A minibinder against a ComF family protein from Latilactobacillus

The binder covers two neighbouring patches on the Latilactobacillus ComF family protein: a short, leucine-rich helix with its flanking loops near the N-terminus, and a more polar surface of charged and aromatic residues. All structures and binding effects described here are inferred by computation, not observed.

Target sequence: MCHNLIIEKPSIKQLLQLKPLLNPHICQVCLQQFERISGHRCSDCSRPLLTGILCPDCQQWRQRYPQQHLKTQALFTYNRAMQLYFQRYKGQGDYQLRLLFERDIRTRFPVKSNVTYVPIPSDEQHQQERGFNPVQGLFETCFPLTSLLKKRPTEKGQAQKNRAERLASPQFFELVPQKLPHKPQSIIILDDIYTTGRTVWHAQQCLRANYPQATINAITLAR

Starting binder, a helical protein of 86 residues: SNYTKEELIEKVDKGFEDTAKAFDKYGKLPDLSELQRYWDQLYEEDRKKVNKFINRMIIHREKGKPTIKGNIDFAIKSWRETFINQ

Here is the predicted structure of the unmutated complex.
């Protein structure tokens, strides 16, 4: 029973009656399979390291943008349990799974009133198929979200590019014009999974171009 | 006996309609065991679409002050939007 990250779907009766739905439930054996990032790690992206200060990807980011600083904090290693979680959450559109890590996120990253929390946008096709934005689902109960980014249309075929070509991709975010009560002084970009940093770096550059005095960092659930 | 995916979709739709009629007549939810069985079988056939229906129901229930009748009516609408009307 614990093999499948069991969160039972609500019954029809539970959906129709007025009682609140229960929060997602997972057994302790499955819960222990999620690995918190700890110990020696990359100072810029939390990637676990045996030695050194920066992982190779962050060395390349610093070389490419030597006057810019971006730190991404990640909670969990993107291990097999996390892969299965995202296959269900994003792949099968299991919206209830959005709450599984709510306590972990809130405990590790208490909300700060002087921070503007900016989610990475979902693309329109996946939003249509799934019916929700996965990044919004993970974080909306933890932080007040400000939707400042939208995706530009991107060229197909990204999966066939080598690593250097993916890192050199053109900017793919645009600022969404919004009237904010104050110019942001501190921005945290929110995303679900950090791989090479490309998404967060493009988002940071878009935001920095429009808010040049803001301190910009990022949080992801996994890396 | 096994039903096709299309037959299961129609049996669930009829089950929600019958639920609405029973609730209108008796003021309470009827036995839902048969509807639940068809729905569970369809979930194994198409988890993404059944999850999309579930997600719509959760969001509906959380946006306001739902009633049982309102939940039944929204379930009929949402089921048809998810599986029948696209």
């Amino acid at each position: 029973m614990c093999h499948n990250l069991i969160i039972e779907k609500p019954s029809i009766k539970q959906l129709l009656q007025l009682k609140p739905l229960l929060n997602p439930h997972i057994c302790q054996v499955c819960l222990q399979q999620f690995e918190r990032i700890s110990g020696h790690r990359c100072s810029d992206c939390s990637r676990p390291l045996l030695t050194g200060i920066l992982c190779p990807d962050c060395q390349q980011w610093r070389q490419r943008y030597p006057q810019q600083h971006l730190k991404t904090q990640a909670l969990f290693t993107y291990n097999r349990a996390m892969q299965l979680y995202f296959q269900r959450y994003k792949g099968q559109g299991d919206y209830q799974l959005r709450l599984l890590f709510e306590r972990d996120i809130r405990t590790r990253f208490p909300v700060k009133s002087n921070v503007t929390y900016v989610p990475i946008p979902s693309d329109e096709q996946h939003q249509q198929e799934r019916g929700f934005n996965p990044v919004q689902g993970l974080f909306e109960t933890c932080f007040p979200l400000t939707s400042l980014l939208k995706k530009r249309p991107t060229e197909k075929g990204q999966a066939q590019k080598n690593r250097a070509e993916r890192l050199a991709s053109p900017q793919f975010f645009e600022l969404v014009p919004q009237k904010l009560p104050h110019k942001p002084q501190s921005i945290i970009i929110l995303d679900d999974i950090y791989t090479t940093g490309r998404t967060v770096w493009h988002a940071q550059q878009c935001l920095r171009a429009n808010y040049p005095q803001a301190t910009i960092n990022a949080i992801t659930l996994a890396r | 006996s096994n039903y096709t995916k299309e037959e299961l979709i129609e049996k669930v739709d009829k089950g929600f309609e019958d639920t609405a009629k029973a609730f209108d007549k008796y003021g309470k939810l009827p036995d839902l065991s048969e509807l639940q069985r068809y729905w569970d079988q369809l979930y194994e056939e198409d988890r993404k679409k059944v999850n999309k229906f579930i997600n719509r129901m959760i969001i509906h229930r959380e946006k306001g002050k739902p009633t049982i009748k309102g939940n039944i009516d929204f379930a009929i609408k949402s089921w048809r939007e998810t599986f029948i009307n696209q």

Each mutant is built on and compared with the working design, the best so far. Edits always refer to the binder.

1. N51Y replaces an asparagine that hydrogen-bonds to the backbone of target Gln92, and P66S a loop proline resting on target Leu18. The predicted consequence for complex formation is negligible, and the starting design stays. Tyr51 reaches target Arg88 and Asp94, while Ser66 nearly leaves Leu18, so a gain may offset a loss.

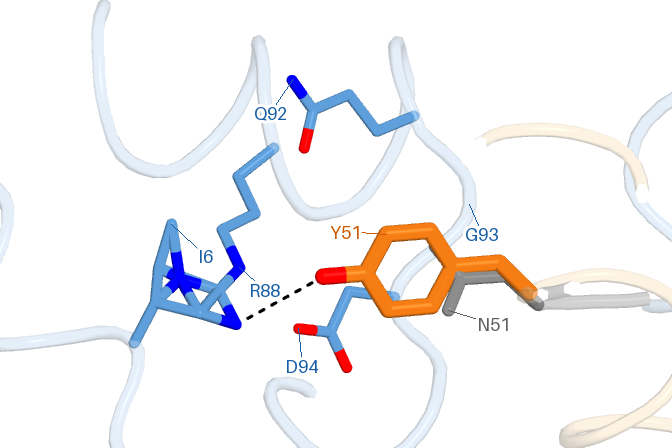
N51Y beside target Arg88, Gln92 and Asp94, with the old side chain gray, the new one orange and target residues blue. Dashes in these pictures mark polar contacts in a single prediction; the text counts only contacts that most of the models share.

2. I54F, R61Y and N71R alter residues lying against target Leu15 or Leu16; Arg61 also hydrogen-bonds to the target backbone at Gln14, Leu15, Gln17 and Lys19. Under these edits, the modelled interaction is disfavoured. Tyr61 rests on target Lys19 and Pro20 without those bonds, and binder Asp40 loses its salt bridge to target Lys9. Either loss could contribute.

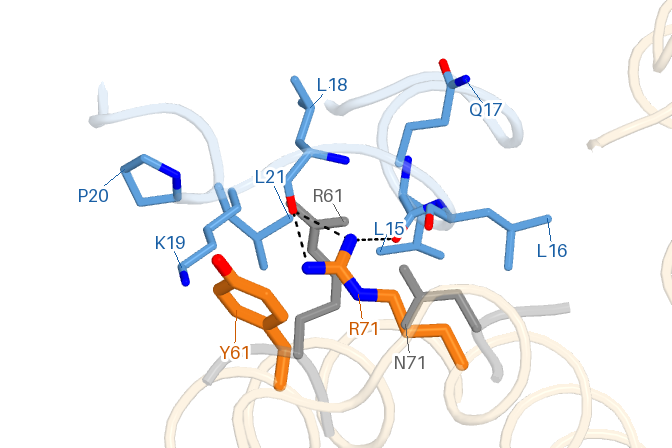
R61Y and N71R along target Leu15 to Leu21.

3. L35I changes a contact with target Ile12, and R61Q shortens the backbone-binding arginine. This binder is predicted to be comparable to the working design and is not kept. Ile35 still meets Ile12, and Gln61 bonds only to the backbone of target Leu15, so the full arginine network seems dispensable in this setting.

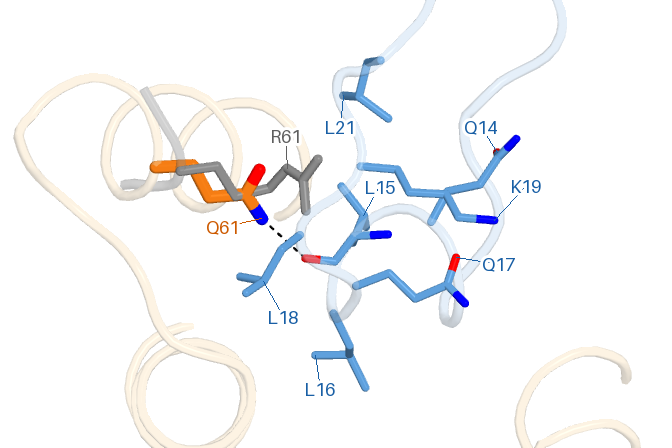
R61Q near target Gln14, Leu15, Gln17 and Lys19.

4. L29Y, I59V and P66V change residues touching target Leu16, Tyr95 and Leu18, respectively, and R47Q one grazing target Gln92. The computed effect is strongly unfavourable. Tyr29 adds a bond to the Leu16 backbone, but Val59 leaves Tyr95, and binder Trp39 loses target Lys9 and Leu15. The lost packing probably outweighs the new bond.

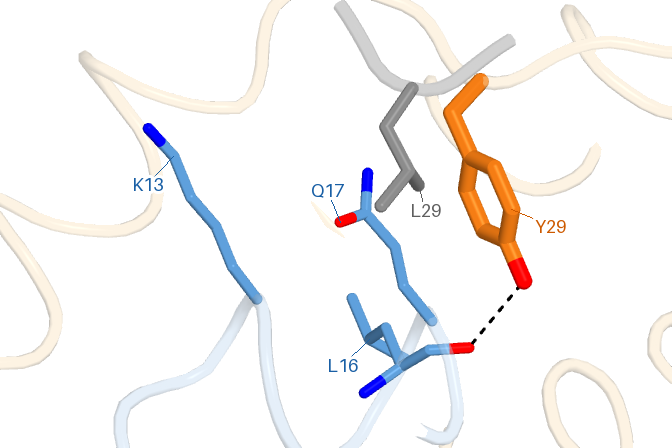
L29Y beside target Lys13, Leu16 and Gln17.

5. K52M, I54F and E62K alter three contacts of binder helix 3 with the target: a backbone bond to Gln128, packing around Pro10 and a salt bridge to Arg98. Together they leave predicted affinity about the same and are not kept. Met52 meets target Glu129, and Lys62 pairs with target Glu140, perhaps offsetting weakened contact with target Lys9.

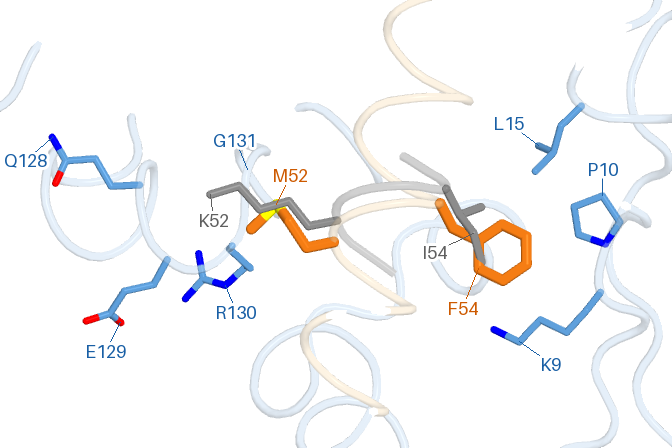
I54F and K52M with target Pro10, Leu15, Gln128 and Glu129.

6. F16W enlarges a helix 1 ring lying on target Ile12, and A75K replaces a helix 4 alanine that scarcely reaches target Leu16. As a result, predicted affinity falls. Both new residues touch these partners, but binder Trp39 and Arg61 each lose some packing, suggesting that the added bulk disturbs the fit.

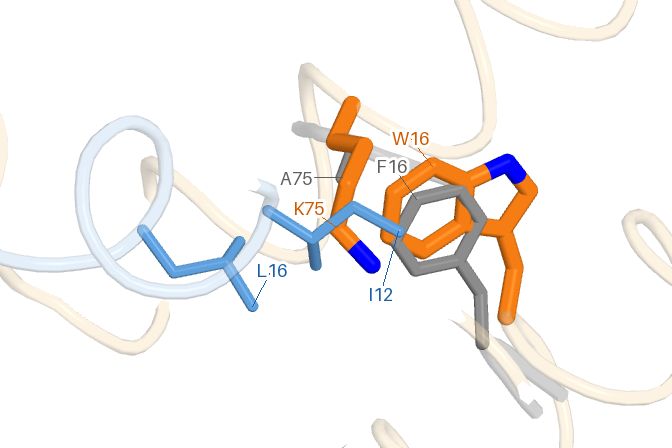
F16W and A75K beside target Ile12 and Leu16.

7. W39Y replaces a ring spanning target Lys9, Ile12 and Leu15; I59M, R61V and A75W change residues by target Tyr95, Leu15 and Leu16, respectively. The predicted consequence for complex formation is a loss. Tyr39 keeps only Ile12, and Val61 touches only target Pro20. New packing by Trp75 apparently cannot compensate.

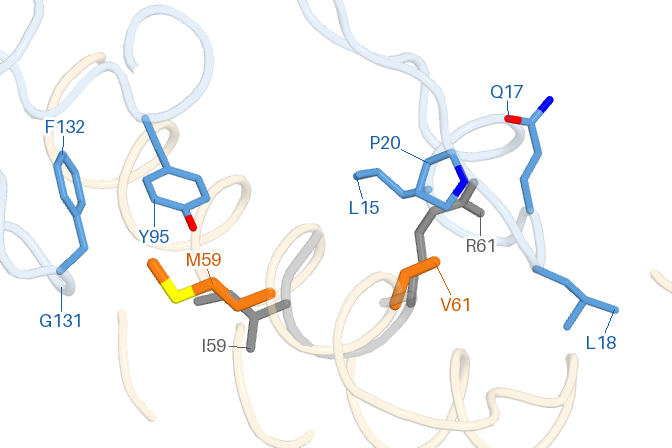
R61V and I59M with target Leu15, Pro20 and Tyr95.

8. E45L changes a residue with no lasting target contact, N51Y the asparagine on target Gln92 and Gly93, and E62K the partner of target Arg98. In this mutant the modelled interaction is favoured, and it becomes the working design. Tyr51 lies across target Gln92 to Asp94 and hydrogen-bonds to Arg88 and Asp94, while Leu45 and Lys62 make no stable contact. A hydroxyl-bearing ring plausibly suits this polar patch, although N51Y brings no net gain in mutant 1.

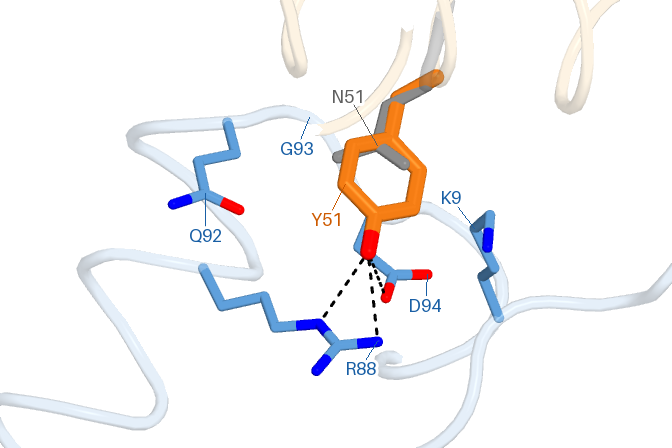
N51Y among target Arg88, Gln92, Gly93 and Asp94.

9. Y51N and K62E revert the tyrosine bonded to target Arg88 and Asp94 and the unengaged lysine. This binder is predicted to be weaker than the working design. Glu62 regains target Arg98, but Asn51 holds only the backbone of target Gln92. Since Leu45 remains, the preceding gain appears to need Tyr51, Lys62 or both.

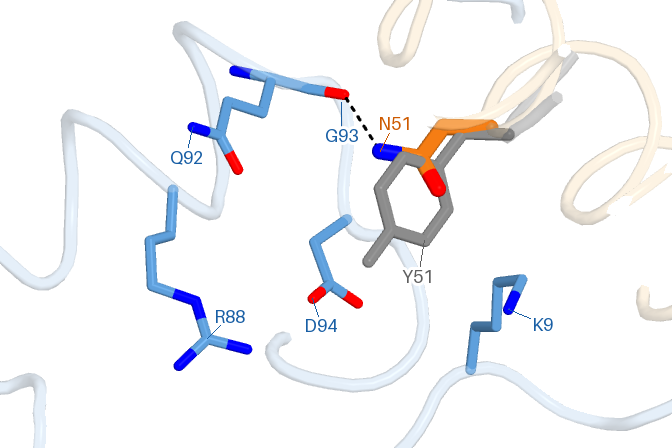
Y51N near target Arg88, Gln92 and Asp94.

10. L29Y changes a contact with target Leu16, while K48T, Y51D and N55T change residues covering target Gln92 to Tyr95. The computed effect is roughly neutral, and the working design stands. Asp51 sits near the like charge of target Asp94, a cost perhaps repaid by new backbone bonds from Tyr29 and by Thr55 reaching target Phe132.

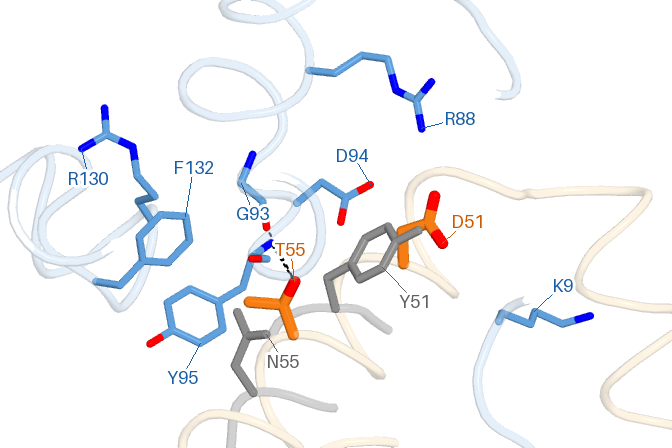
N55T and Y51D with target Asp94, Tyr95 and Phe132.

11. L29F and I68L alter contacts with target Leu16 and Leu18, D40Y replaces the charged partner of target Lys9, and I58Q an isoleucine on target Leu21 and Gln96. Together they severely compromise predicted affinity. Gln58 keeps only Leu21, and Tyr40 meets Lys9 while binder Trp39 loses it. A polar amide in a hydrophobic site and disturbed tryptophan packing are both plausible causes.

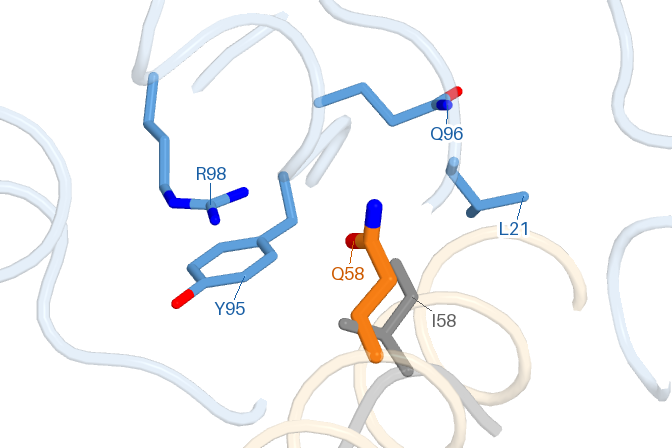
I58Q beside target Leu21, Tyr95 and Gln96.

12. N55S shortens a residue touching target Tyr95 and the Gly93 backbone, and P66S replaces a proline now only brushing target Leu18. As a result, predicted affinity is gained, and both edits are carried forward. Ser55 fits against target Tyr95 and Phe132, binder Ile59 returns to Tyr95, and binder Lys62 engages target Tyr95 and Glu140. The smaller residue may let helix 3 settle, though its effect is not separated from that of P66S.

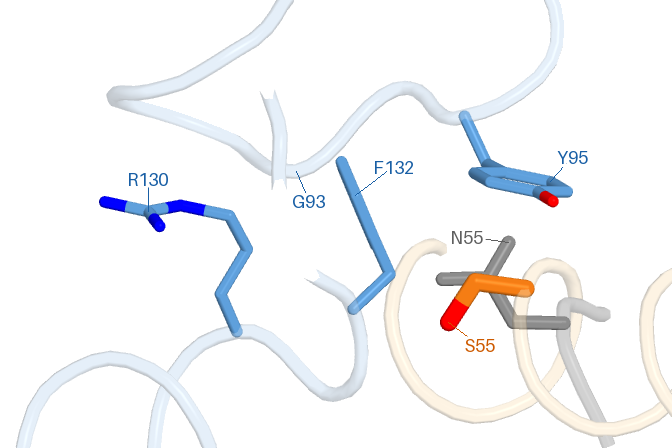
N55S near target Gly93, Tyr95 and Phe132.

13. F16M and Q36R change contacts with target Ile12, I58F the isoleucine on target Leu21, and K62V the partner of target Glu140. The predicted consequence for complex formation is a large loss. Phe58 extends to target Pro10 and Leu15, but Arg36 lacks the glutamine's bond to the Ile12 backbone, and Val62 forms no salt bridge. Wider packing seemingly cannot replace these polar links.

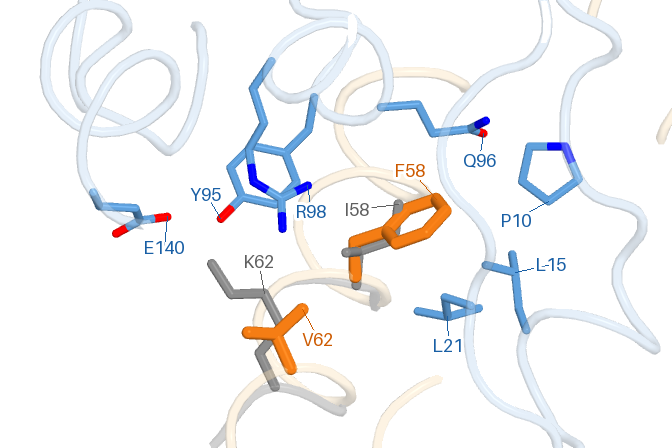
I58F and K62V with target Leu21, Tyr95, Arg98 and Glu140.

14. L29Y and L35Y replace leucines on target Leu16 and Ile12, R61H the backbone-binding arginine, and K62I the lysine on target Tyr95 and Glu140. Under these edits, the modelled interaction is disfavoured. His61 makes some backbone bonds, but Tyr35 hardly reaches Ile12, the salt bridge disappears, and binder helix 4 loses packing on Leu16. The cost is probably shared.

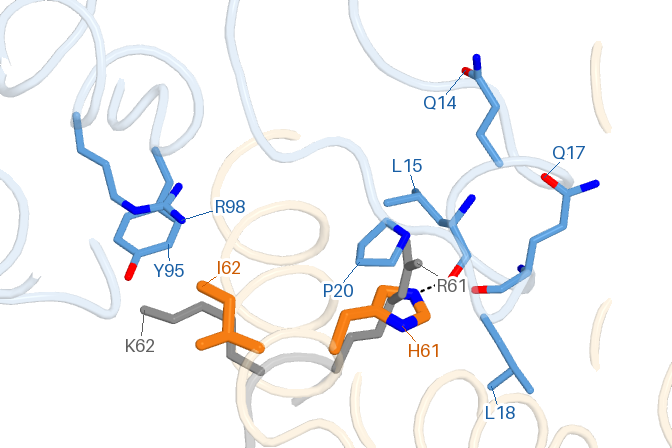
R61H and K62I with target Leu15, Gln17, Tyr95 and Arg98.

15. Q36R replaces the glutamine bonded to target Ile12, I54V and I58F change packing on target Leu15 and Leu21, and K62R changes the partner of target Glu140. This binder is predicted to be far weaker than the working design. Arg62 preserves the salt bridge, but Arg36 loses the backbone bond. Suspicion falls on Q36R and I58F, shared with mutant 13: nearby target lysines may repel the arginine, and the ring may crowd its site.

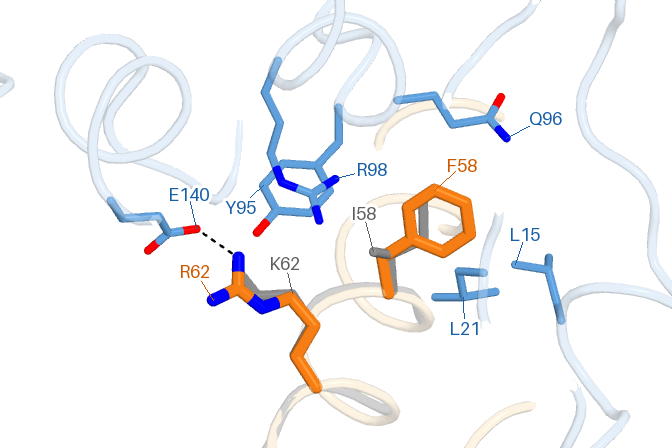
I58F and K62R with target Leu21, Tyr95, Arg98 and Glu140.

16. F16Y, L35M and Q36D change residues around target Ile12, and Y43F a ring on target Lys9. The computed effect is favourable, and all four enter the working design. Tyr16 now also reaches target Leu16, Asp36 lies against Ile12 while keeping the backbone bond, and binder Trp39 bonds to the backbone of target Pro10. Closer enclosure of Ile12 and an acid near target lysines may both help, but no edit is isolated.

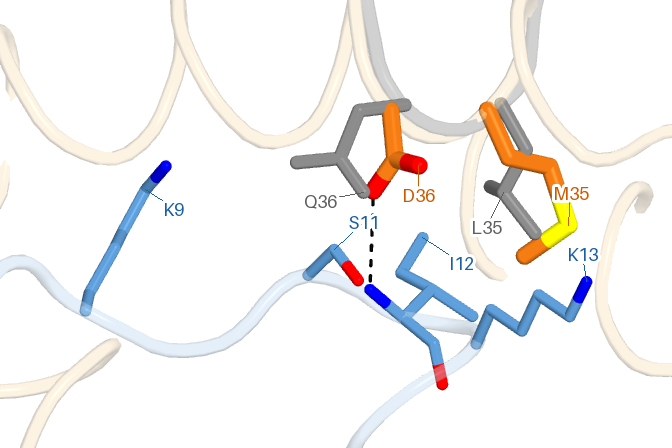
Q36D and L35M beside target Lys9, Ser11, Ile12 and Lys13.

17. W39M removes the ring spanning target Lys9 to Leu15, while Y51N, S55N and K62E revert residues touching target Asp94, Phe132 and Glu140, respectively. Together they compromise predicted affinity. Met39 holds only target Ile12, Asn51 loses Asp94, and Glu62 regains target Arg98 but approaches the like charge of Glu140. Reduced packing and repulsion are likely contributors.

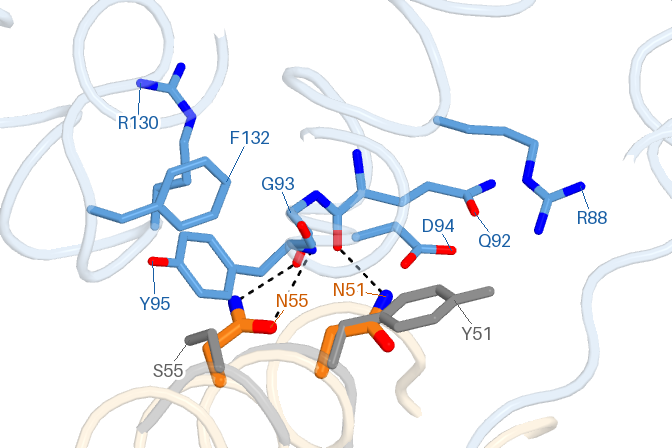
S55N and Y51N with target Gln92, Asp94, Tyr95 and Phe132.

18. M35L and A75L change residues by target Ile12 and Leu16, Y51M the tyrosine on target Asp94, and R61Q the backbone-binding arginine. As a result, much predicted affinity is lost. Met51 leaves its patch for target Ile7, and Gln61 keeps a backbone bond only to target Leu15. Because mutant 3 tolerates R61Q, the other edits or the combination probably matter.

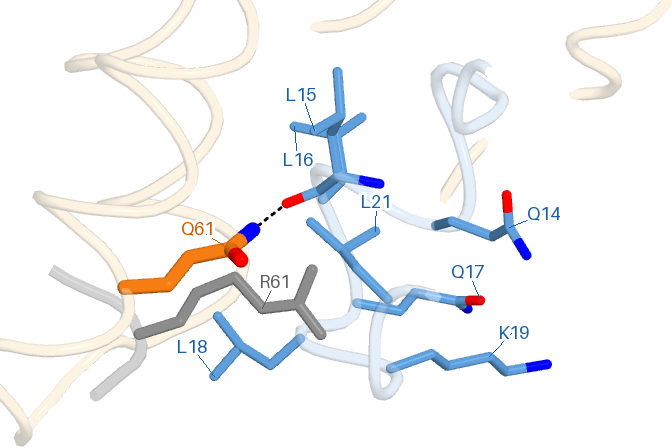
R61Q beside target Gln14, Leu15, Leu18 and Lys19.

The best design overall is mutant 16, predicted to bind far better than the start, with a confidently modelled interface. It carries F16Y, L35M, Q36D, Y43F, E45L, N51Y, N55S, E62K and P66S.

Final sequence: SNYTKEELIEKVDKGYEDTAKAFDKYGKLPDLSEMDRYWDQLFELDRKKVYKFISRMIIHRKKGKSTIKGNIDFAIKSWRETFINQ

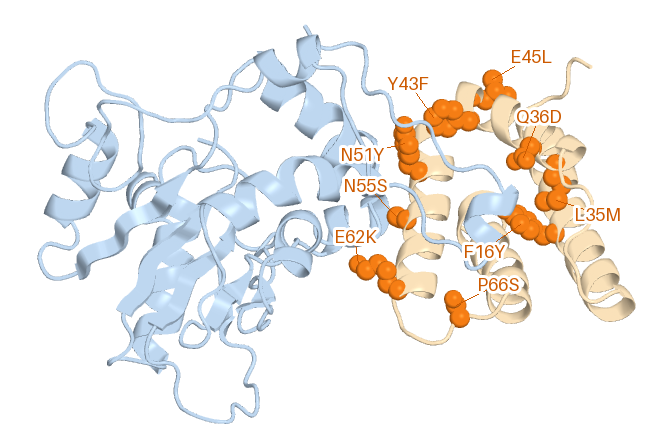
The final complex, with the target pale blue, the binder pale orange and side chains that differ from the start as orange spheres.

The predictions favour a binder that surrounds target Ile12, Leu15 and Leu16 with hydrophobic and aromatic side chains, here Tyr16, Leu29, Met35, Trp39 and Ile54. Polar links border this core: binder Asp36 and Arg61 bond to the target backbone, and binder Asp40 pairs with target Lys9. On the polar patch, the preferred combination is tyrosine at binder position 51 against target Asp94, a small polar residue at 55 against target Tyr95 and Phe132, and lysine at 62 near target Glu140. Binder Ile58 bridges the two patches.

The predictions discourage replacing binder Trp39 or Ile58, placing arginine at 36 or enlarging Ala75, and replacing Arg61 is at best neutral. These warnings all come from mutants with several edits, so they mark recurring risks rather than the cost of any single change.